# Antibody Fv design against Replication factor A protein 3

Target, Replication factor A protein 3 from Chloropicon: MESGMDCSEPTPRVNYDIMQRYIGRKVRLVCKVEEWSGDSLKASTCDGQTVFIKPKQGSQYDTQFVEIEGVVENNTTVQEESYTAFGDSFDMQNYNKLCELSNGPVQELFL

Starting Fv, numbered sequentially along each chain: VH: QVQLQESGPGLVKPSETLSLTCTVSGGSMSGDFWSWIRQPPGKGLEWIGYIFPEVFTNYNPSLKSRVTISVDTAKNQFSLNLNSVTAADTAVYYCARGEVKKRTWKGGYLLMDVWGQGTPVTVSS VL: DIVMTQSPLSLPVTPGEPASMSCRSSQSLLRGNELNLLDWYLQKPGQSPQLLIYLASNRASGVSDRFSGSGSGTNFTLKISRVEAEDVGVYYCMQQAYSPLTFGPGTKVDIK

This is the structural model for those sequences.
Amino acid sequence: MESGMDCSEPTPRVNYDIMQRYIGRKVRLVCKVEEWSGDSLKASTCDGQTVFIKPKQGSQYDTQFVEIEGVVENNTTVQEESYTAFGDSFDMQNYNKLCELSNGPVQELFL
Amino acid sequence: QVQLQESGPGLVKPSETLSLTCTVSGGSMSGDFWSWIRQPPGKGLEWIGYIFPEVFTNYNPSLKSRVTISVDTAKNQFSLNLNSVTAADTAVYYCARGEVKKRTWKGGYLLMDVWGQGTPVTVSS
Amino acid sequence: DIVMTQSPLSLPVTPGEPASMSCRSSQSLLRGNELNLLDWYLQKPGQSPQLLIYLASNRASGVSDRFSGSGSGTNFTLKISRVEAEDVGVYYCMQQAYSPLTFGPGTKVDIK
């Protein structure tokens, strides 16, 4: 065991592509709200992909952009545990760059 | 025009798996939500779960550890498997369509106006 | 889970007279200050549930205008302006705002 191992890591901020590495784990995902279907939400990610959010009981996504902190259930679905409203305007392209920089070289984790 | 028909065995032994199929006729399954609901004798309705074909499932937490809902789009069918059944699982089981409807970008909902006739299942030794 | 309650649980009625029943939810079902995600079903004896009212106040296709729904947030009412013998059955409210989808316990309407 290396001495410097971090036993406490912040929840990663992901785009759709990065999210694929985190199935079963907690992530932060910024979503553009597109369409409700009763108790579930269709949204788009900062890298232009469609995802589905299962809101936590009582959550009210009243703005076009929200950050979802939640568990990735499959390739396209996140169960919300909490959210932050980001308003009706948000720079998704710059956020996508942030996601890629903060998660480092992704390919090496899967080789 | 869409019609739903449940099928499967009416008698299941305790600890075994209850398996039911809902056959959808008169329409495609894609783009809509497909539910299983049950009703114990003389009691109310309990939602079991739904499947959004090829995207995700959502289950009642009370049943989540024992239930699987799956779809066969080629056969236009979706299925319910409920493991480790007990007498408490005796009920009439219904399938239903939740058609996705929109009023505004905030106003999407499911119209659940099409139900199967229901199939009674008894769990008995 | 969102708890749905209904009152009364048993409602004896006289044909030709009005009837009213209520449904309450443990949390608001109002989305976006626009839509109440509350539906009403009638289950006639020996039949599958049939949709009567969706989104608190909209009659489903083919439903008599004797039925009306109202309410918002956590309190909802179903009214029958003139009861007919064919209205006998159990009336369920259901919410679709939050998972799991939950039904009320039902109001059983019988001719007295």
């Amino acid at each position: 065991m290396e001495s410097g191992m971090d036993c406490s890591e912040p929840t990663p901020r992901v785009n759709y592509d990065i999210m694929q590495r985190y199935i079963g784990r907690k992530v932060r995902l910024v979503c553009k709200v597109e369409e409700w279907s009763g108790d579930s939400l269709k949204a788009s990610t900062c890298d232009g992909q469609t995802v589905f959010i299962k809101p936590k009981q009582g959550s009210q996504y009243d703005t076009q952009f929200v950050e979802i902190e939640g568990v990735v259930e499959n390739n396209t679905t996140v169960q919300e545990e909490s959210y932050t409203a980001f308003g009706d305007s948000f720079d998704m392209q710059n956020y996508n760059k942030l996601c890629e920089l903060s998660n480092g070289p992704v390919q090496e984790l899967f080789l | 025009q869409v019609q739903l028909q449940e099928s499967g065995p009416g008698l299941v032994k305790p600890s075994e798996t209850l398996s039911l199929t809902c056959t959808v006729s008169g329409g495609s399954m894609s783009g809509d939500f497909w539910s299983w609901i049950r009703q114990p004798p003389g009691k109310g309705l309990e939602w079991i779960g739904y499947i959004f074909p090829e995207v995700f499932t959502n289950y009642n937490p009370s049943l989540k550890s024992r239930v699987t809902i799956s779809v066969d789009t080629a056969k236009n069918q979706f299925s319910l498997n409920l493991n480790s059944v007990t007498a408490a699982d005796t009920a009439v089981y219904y399938c239903a369509r939740g058609e996705v409807k929109k009023r505004t970008w905030k106003g999407g909902y499911l119209l659940m106006d099409v139900w199967g006739q229901g199939t009674p299942v008894t769990v008995s030794s | 889970d969102i708890v749905m309650t209904q009152s009364p649980l048993s409602l004896p009625v006289t044909p030709g007279e009005p009837a009213s029943m209520s449904c309450r939810s443990s949390q608001s079902l109002l989305r976006g200050n626009e839509l109440n995600l509350l539906d009403w079903y009638l289950q006639k004896p020996g039949q599958s549930p049939q949709l009567l009212i969706y989104l608190a106040s909209n009659r489903a296709s083919g439903v008599s205008d004797r039925f009306s729904g109202s309410g918002s947030g956590t309190n909802f009412t179903l009214k029958i302006s003139r009861v007919e013998a064919e209205d006998v059955g159990v009336y369920y409210c259901m919410q679709q705002a939050y998972s799991p989808l939950t039904f009320g316990p039902g109001t059983k309407v019988d001719i007295k």

All structures and outcomes here were predicted, and none was measured.

## Candidate 1: CDR-H3

Heavy Lys102Glu/Leu110His probably ranked lower than the start, which remained the working design. Glu102 gave up lysine's salt bridge to target Glu35, and His110 only grazed target Ser37, where leucine had packed. New backbone hydrogen bonds from heavy Thr104 and Trp105 to the target apparently did not compensate.

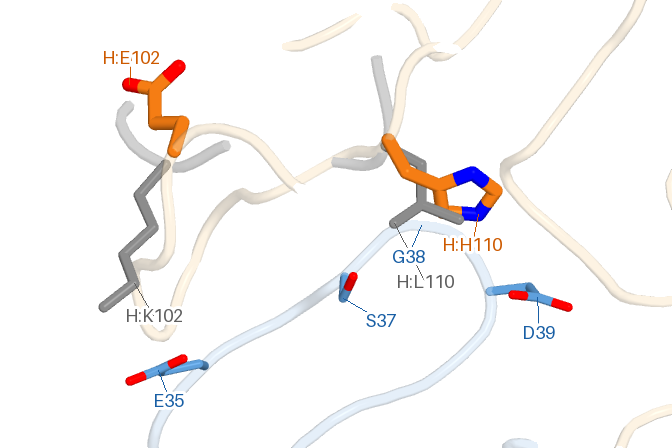
Heavy Lys102Glu/Leu110His near target Glu35 and Ser37 to Asp39, with old side chains gray, new ones orange and target residues blue. In every panel, a dashed line is a polar contact in that particular model; the discussion ignores those that don't recur across predictions.

## Candidate 2: CDR-H3 and CDR-L3

With heavy Gly108Leu/light Ser99Gly, predicted affinity fell sharply, and no reliable binding mode emerged. Heavy Gly108 had hydrogen-bonded backbone to backbone with target Gly38, a close approach that leucine may have obstructed. Light Gly99 also lacked the side chain that had rested against target Asp39.

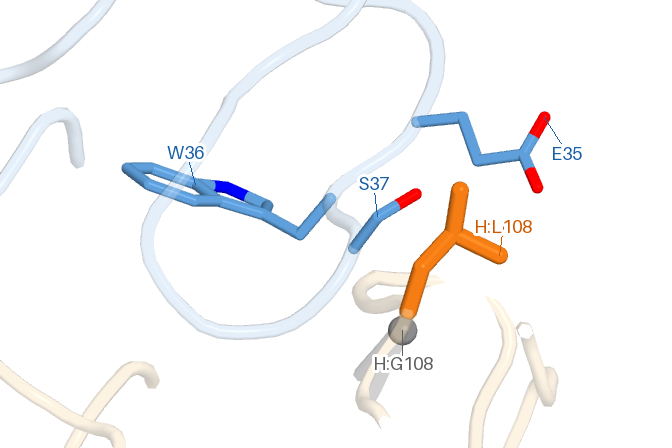
Heavy Gly108Leu, overlaid on the earlier pose, beside target Glu35, Trp36 and Ser37.

## Candidate 3: CDR-H3 and CDR-L3

Heavy Val100Gln/light Tyr98Ser ranked far worse, leaving the antibody's placement uncertain. Heavy Val100 had packed against target Ser37, while light Tyr98 had covered target Gln57 and Gly58 and hydrogen-bonded to Gln60. Serine was presumably too short to span that loop, though the glutamine may also have hurt.

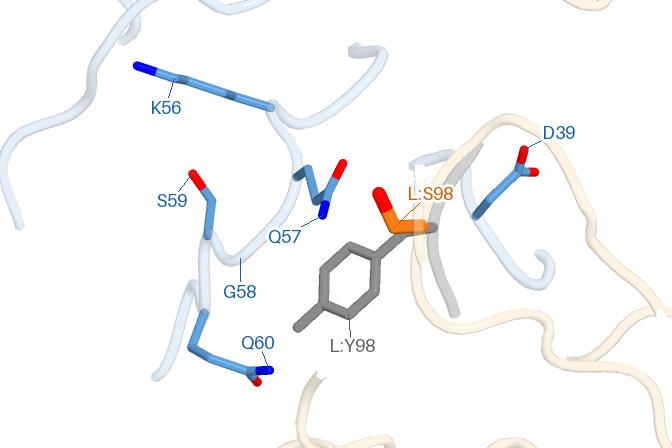
Light Tyr98Ser, overlaid on the earlier pose, beside target Lys56 to Gln60.

## Candidate 4: CDR-H3

Heavy Gly108Gln/Tyr109Phe was much less likely to bind, by the model, and could not be placed reliably. Phenylalanine only removed a hydroxyl from a residue in marginal contact. The likelier culprit was adding a side chain at position 108, whose backbone had met target Gly38.

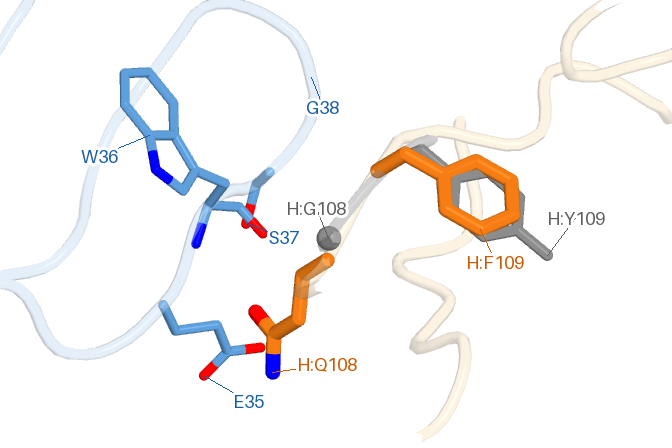
Heavy Gly108Gln/Tyr109Phe, overlaid on the earlier pose, beside target Glu35 to Gly38.

## Candidate 5: CDR-H3 and CDR-L1

Heavy Tyr109Trp/light Arg31Trp ranked far lower, with no dependable complex. Light Arg31 had lain against target Trp36 and hydrogen-bonded to the Gly38 backbone. A rigid indole probably could not imitate that flexible reach, and heavy Trp109 added bulk beside the same target segment.

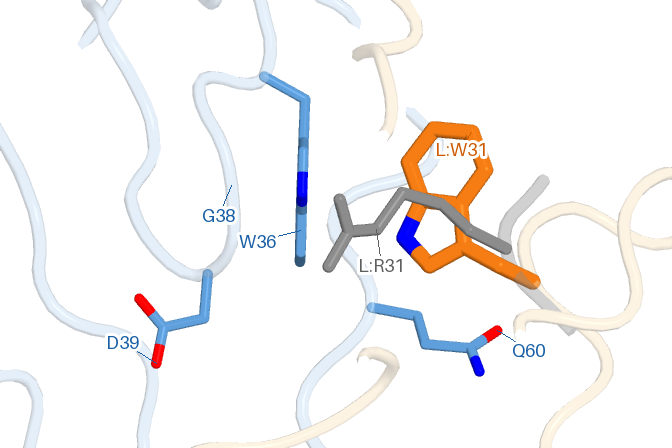
Light Arg31Trp near target Trp36, Gly38, Asp39 and Gln60.

## Candidate 6: CDR-H3 and CDR-L3

Predicted affinity fell with heavy Leu110Tyr/light Ala97Asn. Heavy Tyr110 extended leucine's packing from target Ser37 to Gly38 and hydrogen-bonded to Asp39, while light position 97 stayed peripheral. However, heavy Lys102 lost its salt bridge to target Glu35, so the local gains may have come at a cost elsewhere.

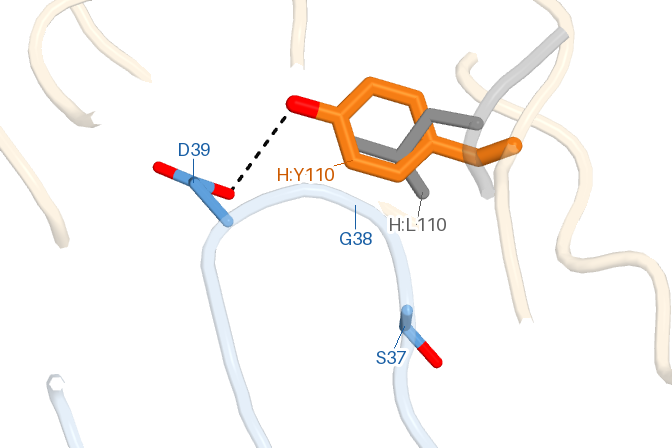
Heavy Leu110Tyr beside target Ser37, Gly38 and Asp39.

## Candidate 7: CDR-H2 and CDR-H3

Heavy Thr57Val/Leu110Asp ranked far worse and produced no convincing pose. Thr57 had bonded to target Lys54 through its backbone, which valine retains. Asp110 seemed the greater liability, replacing hydrophobic packing on target Ser37 with a negative charge near Asp39.

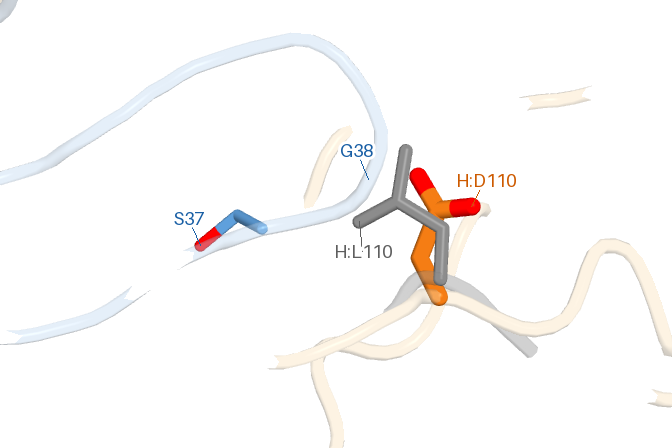
Heavy Leu110Asp, overlaid on the earlier pose, beside target Ser37 and Gly38.

## Candidate 8: CDR-H2 and CDR-H3

For heavy Tyr50Val/Leu110Tyr, predicted affinity fell steeply and the binding mode became uncertain. Tyr50 had both packed against and hydrogen-bonded to target Asp39, and valine lacks its reach and hydroxyl. Since Tyr110 had allowed a defined pose in candidate 6, suspicion fell mainly on Val50.

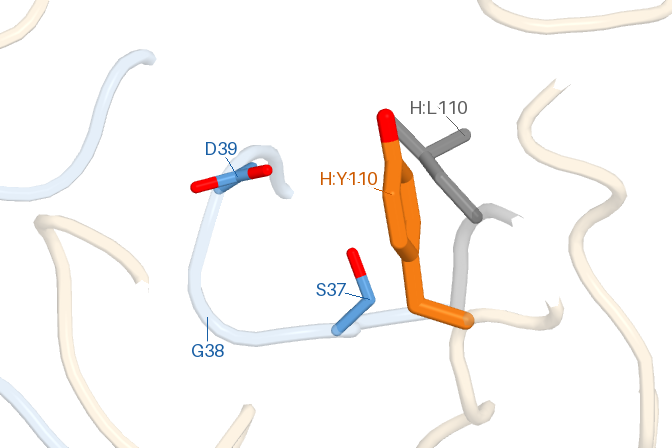
Heavy Leu110Tyr near target Ser37 to Asp39.

## Candidate 9: CDR-H2 and CDR-H3

Heavy Pro53Leu/Leu110His ranked higher and became the working design. Leu53 packed against target Lys42, where proline had made no lasting contact. His110 traded packing on target Ser37 for a hydrogen bond to Asp39, suiting that polar loop. Heavy Val55 and Thr57 lost their backbone bonds to the target, while heavy framework Lys64 gained a salt bridge to target Glu73. Given candidate 1, the benefit of His110 may have depended on its partner edit.

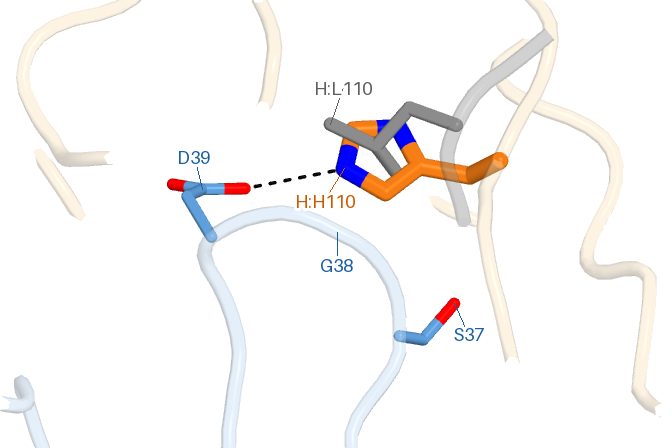
Heavy Leu110His beside target Ser37, Gly38 and Asp39.

## Candidate 10: CDR-H2

Heavy Tyr50Leu/Thr57Asp ranked far below the new working design, without a trustworthy pose. Thr57 no longer had a persistent target contact to lose. Leucine at position 50, like valine before it, could not hydrogen-bond to target Asp39, a plausible cause of the drop.

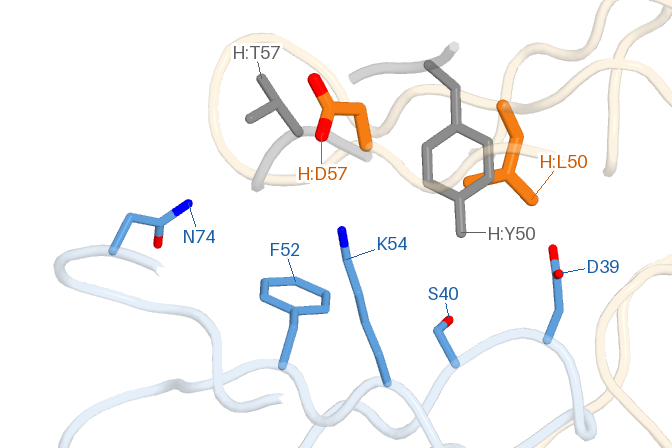
Heavy Tyr50Leu/Thr57Asp near target Asp39, Ser40, Phe52, Lys54 and Asn74.

## Candidate 11: CDR-H2 and CDR-H3

Heavy Phe52Ser/Lys102Glu was more likely to bind, by the model, and was carried forward. Heavy Phe52 had by then only brushed target Ser40, and heavy Lys102 had merely packed against target Glu35. Neither replacement held a steady contact.

The gain appeared indirect. Heavy Tyr50 added a hydrogen bond to target Ser40, and heavy Glu54 formed a salt bridge with target Lys42 and packed against target Phe52, while heavy Leu53 left Lys42. Removing the bulky ring may have let CDR-H2 resettle.

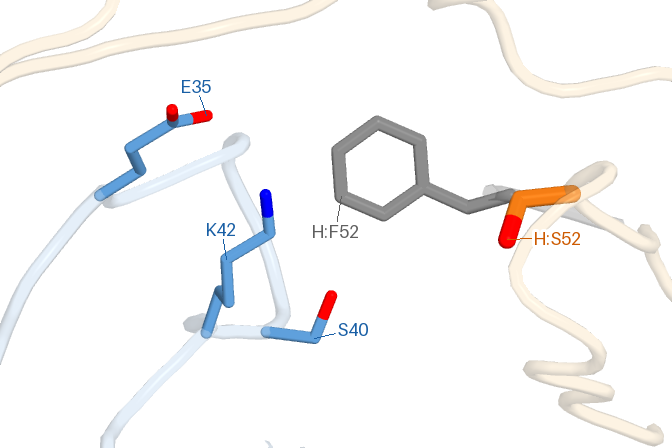
Heavy Phe52Ser near target Glu35, Ser40 and Lys42.

## Candidate 12: CDR-H3 and CDR-L3

Heavy Gly108Leu/light Tyr98Gln ranked much lower, and no clear complex formed in the model. Leucine again risked crowding the backbone bond to target Gly38. Glutamine lacked the ring with which light Tyr98 had covered target Lys56 to Gly58 while bonding to the Gly58 and Ser59 backbone. Either change could have been responsible.

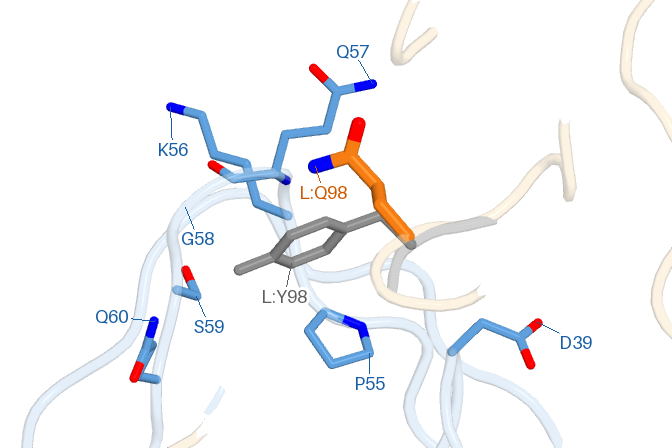
Light Tyr98Gln, overlaid on the earlier pose, beside target Pro55 to Gln60.

## Candidate 13: CDR-H3

Predicted affinity fell heavily with heavy Glu102Arg/His110Leu, and the pose was unresolved. Glu102 had no steady target contact, whereas His110 had been hydrogen-bonding to the target Ser37 backbone, which a leucine side chain cannot do. The start had tolerated leucine and a positive charge at these positions, so their suitability seemed to depend on context.

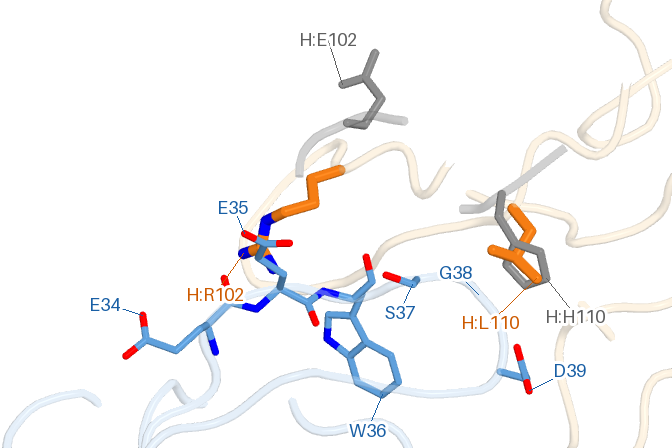
Heavy Glu102Arg/His110Leu, overlaid on the earlier pose, beside target Glu34 to Asp39.

## Candidate 14: CDR-H1 and CDR-L1

Heavy Phe33Lys/light Asn33Lys ranked better and became the working design. Heavy Phe33 had simply packed against target Ser37. Lysine there formed a salt bridge with target Asp39 and hydrogen-bonded to Ser37 and Ser40, its amine complementing a loop rich in oxygen atoms. Light position 33 made no lasting contact before or after, so the contacts pointed to the heavy edit, although it was not tested alone.

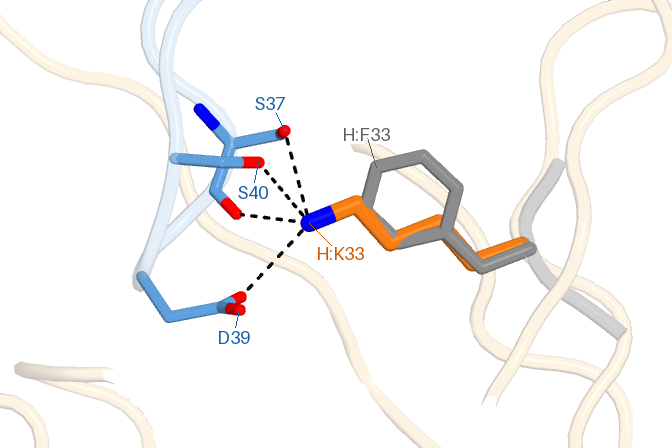
Heavy Phe33Lys beside target Ser37, Asp39 and Ser40.

## Candidate 15: CDR-H3

Heavy Gly107Ser/Tyr109Trp was far less likely to bind, by the model, and had no well-defined placement. Both original residues had only skimmed the target around Trp36, so lost contacts explained little. Larger side chains may have distorted the loop around heavy Gly108.

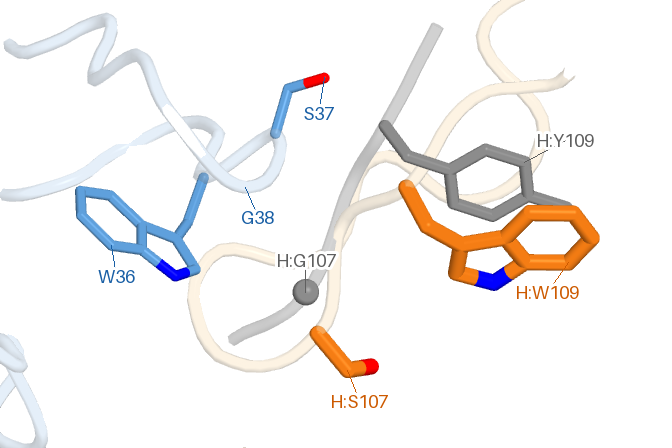
Heavy Gly107Ser/Tyr109Trp near target Trp36, Ser37 and Gly38.

## Candidate 16: CDR-H2 and CDR-L1

Heavy Tyr50Phe/light Gly32Val ranked far worse. Heavy Phe50 still packed against target Asp39 but, lacking the hydroxyl, lost the hydrogen bonds to Asp39 and Ser40. Light Val32 traded glycine's backbone bond to target Gln60 for packing on Trp36. Heavy Lys33 and Asn58 also lost hydrogen bonds, suggesting a wider disturbance of the polar network.

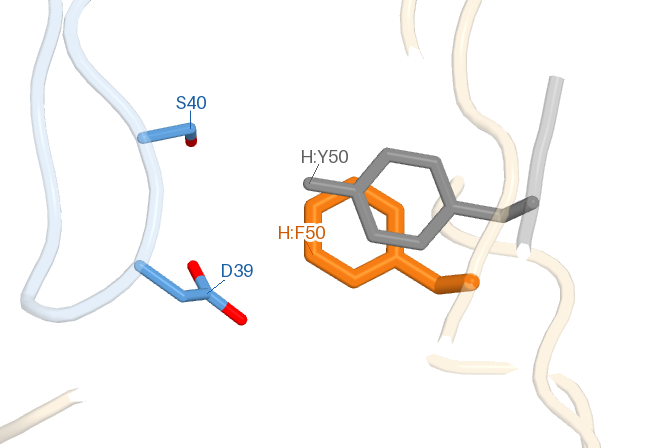
Heavy Tyr50Phe beside target Asp39 and Ser40.

## The best design and what the target wants

Candidate 14 was the best design and ranked far higher than the start. It carried heavy Phe33Lys/Phe52Ser/Pro53Leu/Lys102Glu/Leu110His and light Asn33Lys.

Final sequence: VH: QVQLQESGPGLVKPSETLSLTCTVSGGSMSGDKWSWIRQPPGKGLEWIGYISLEVFTNYNPSLKSRVTISVDTAKNQFSLNLNSVTAADTAVYYCARGEVKERTWKGGYHLMDVWGQGTPVTVSS VL: DIVMTQSPLSLPVTPGEPASMSCRSSQSLLRGKELNLLDWYLQKPGQSPQLLIYLASNRASGVSDRFSGSGSGTNFTLKISRVEAEDVGVYYCMQQAYSPLTFGPGTKVDIK

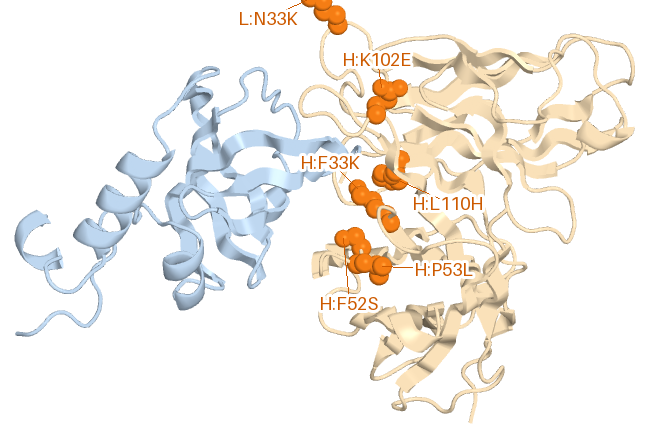
The final complex, with the target pale blue, the binder pale orange and side chains that differ from the start as orange spheres.

The predictions favored polar partners for target Ser37 to Ser40: a positive lysine at heavy 33, a tyrosine with its hydroxyl at heavy 50, and hydrogen-bonding side chains at heavy Asn58 and His110. Alongside, heavy Thr104, Trp105 and Gly108 bonded to the backbone of target Glu34, Trp36 and Gly38, with glycine apparently needed for the close fit.

Around this core, the best model placed aromatic rings at heavy Phe56 against target Phe52, heavy Trp105 against target Val33, and light Tyr98 along target Pro55 to Gly58. Light Arg31 lay against target Trp36, and heavy Glu54, Lys64 and Arg103 supplied opposite charges for target Lys42, Glu73 and Glu35, respectively. A small serine at heavy 52 accompanied a predicted gain.

The predictions disfavored added bulk at heavy 107 to 109, an acid at heavy 110, and replacing heavy Tyr50, light Arg31 or light Tyr98. Because every candidate combined two edits, these preferences remained inferences about individual positions.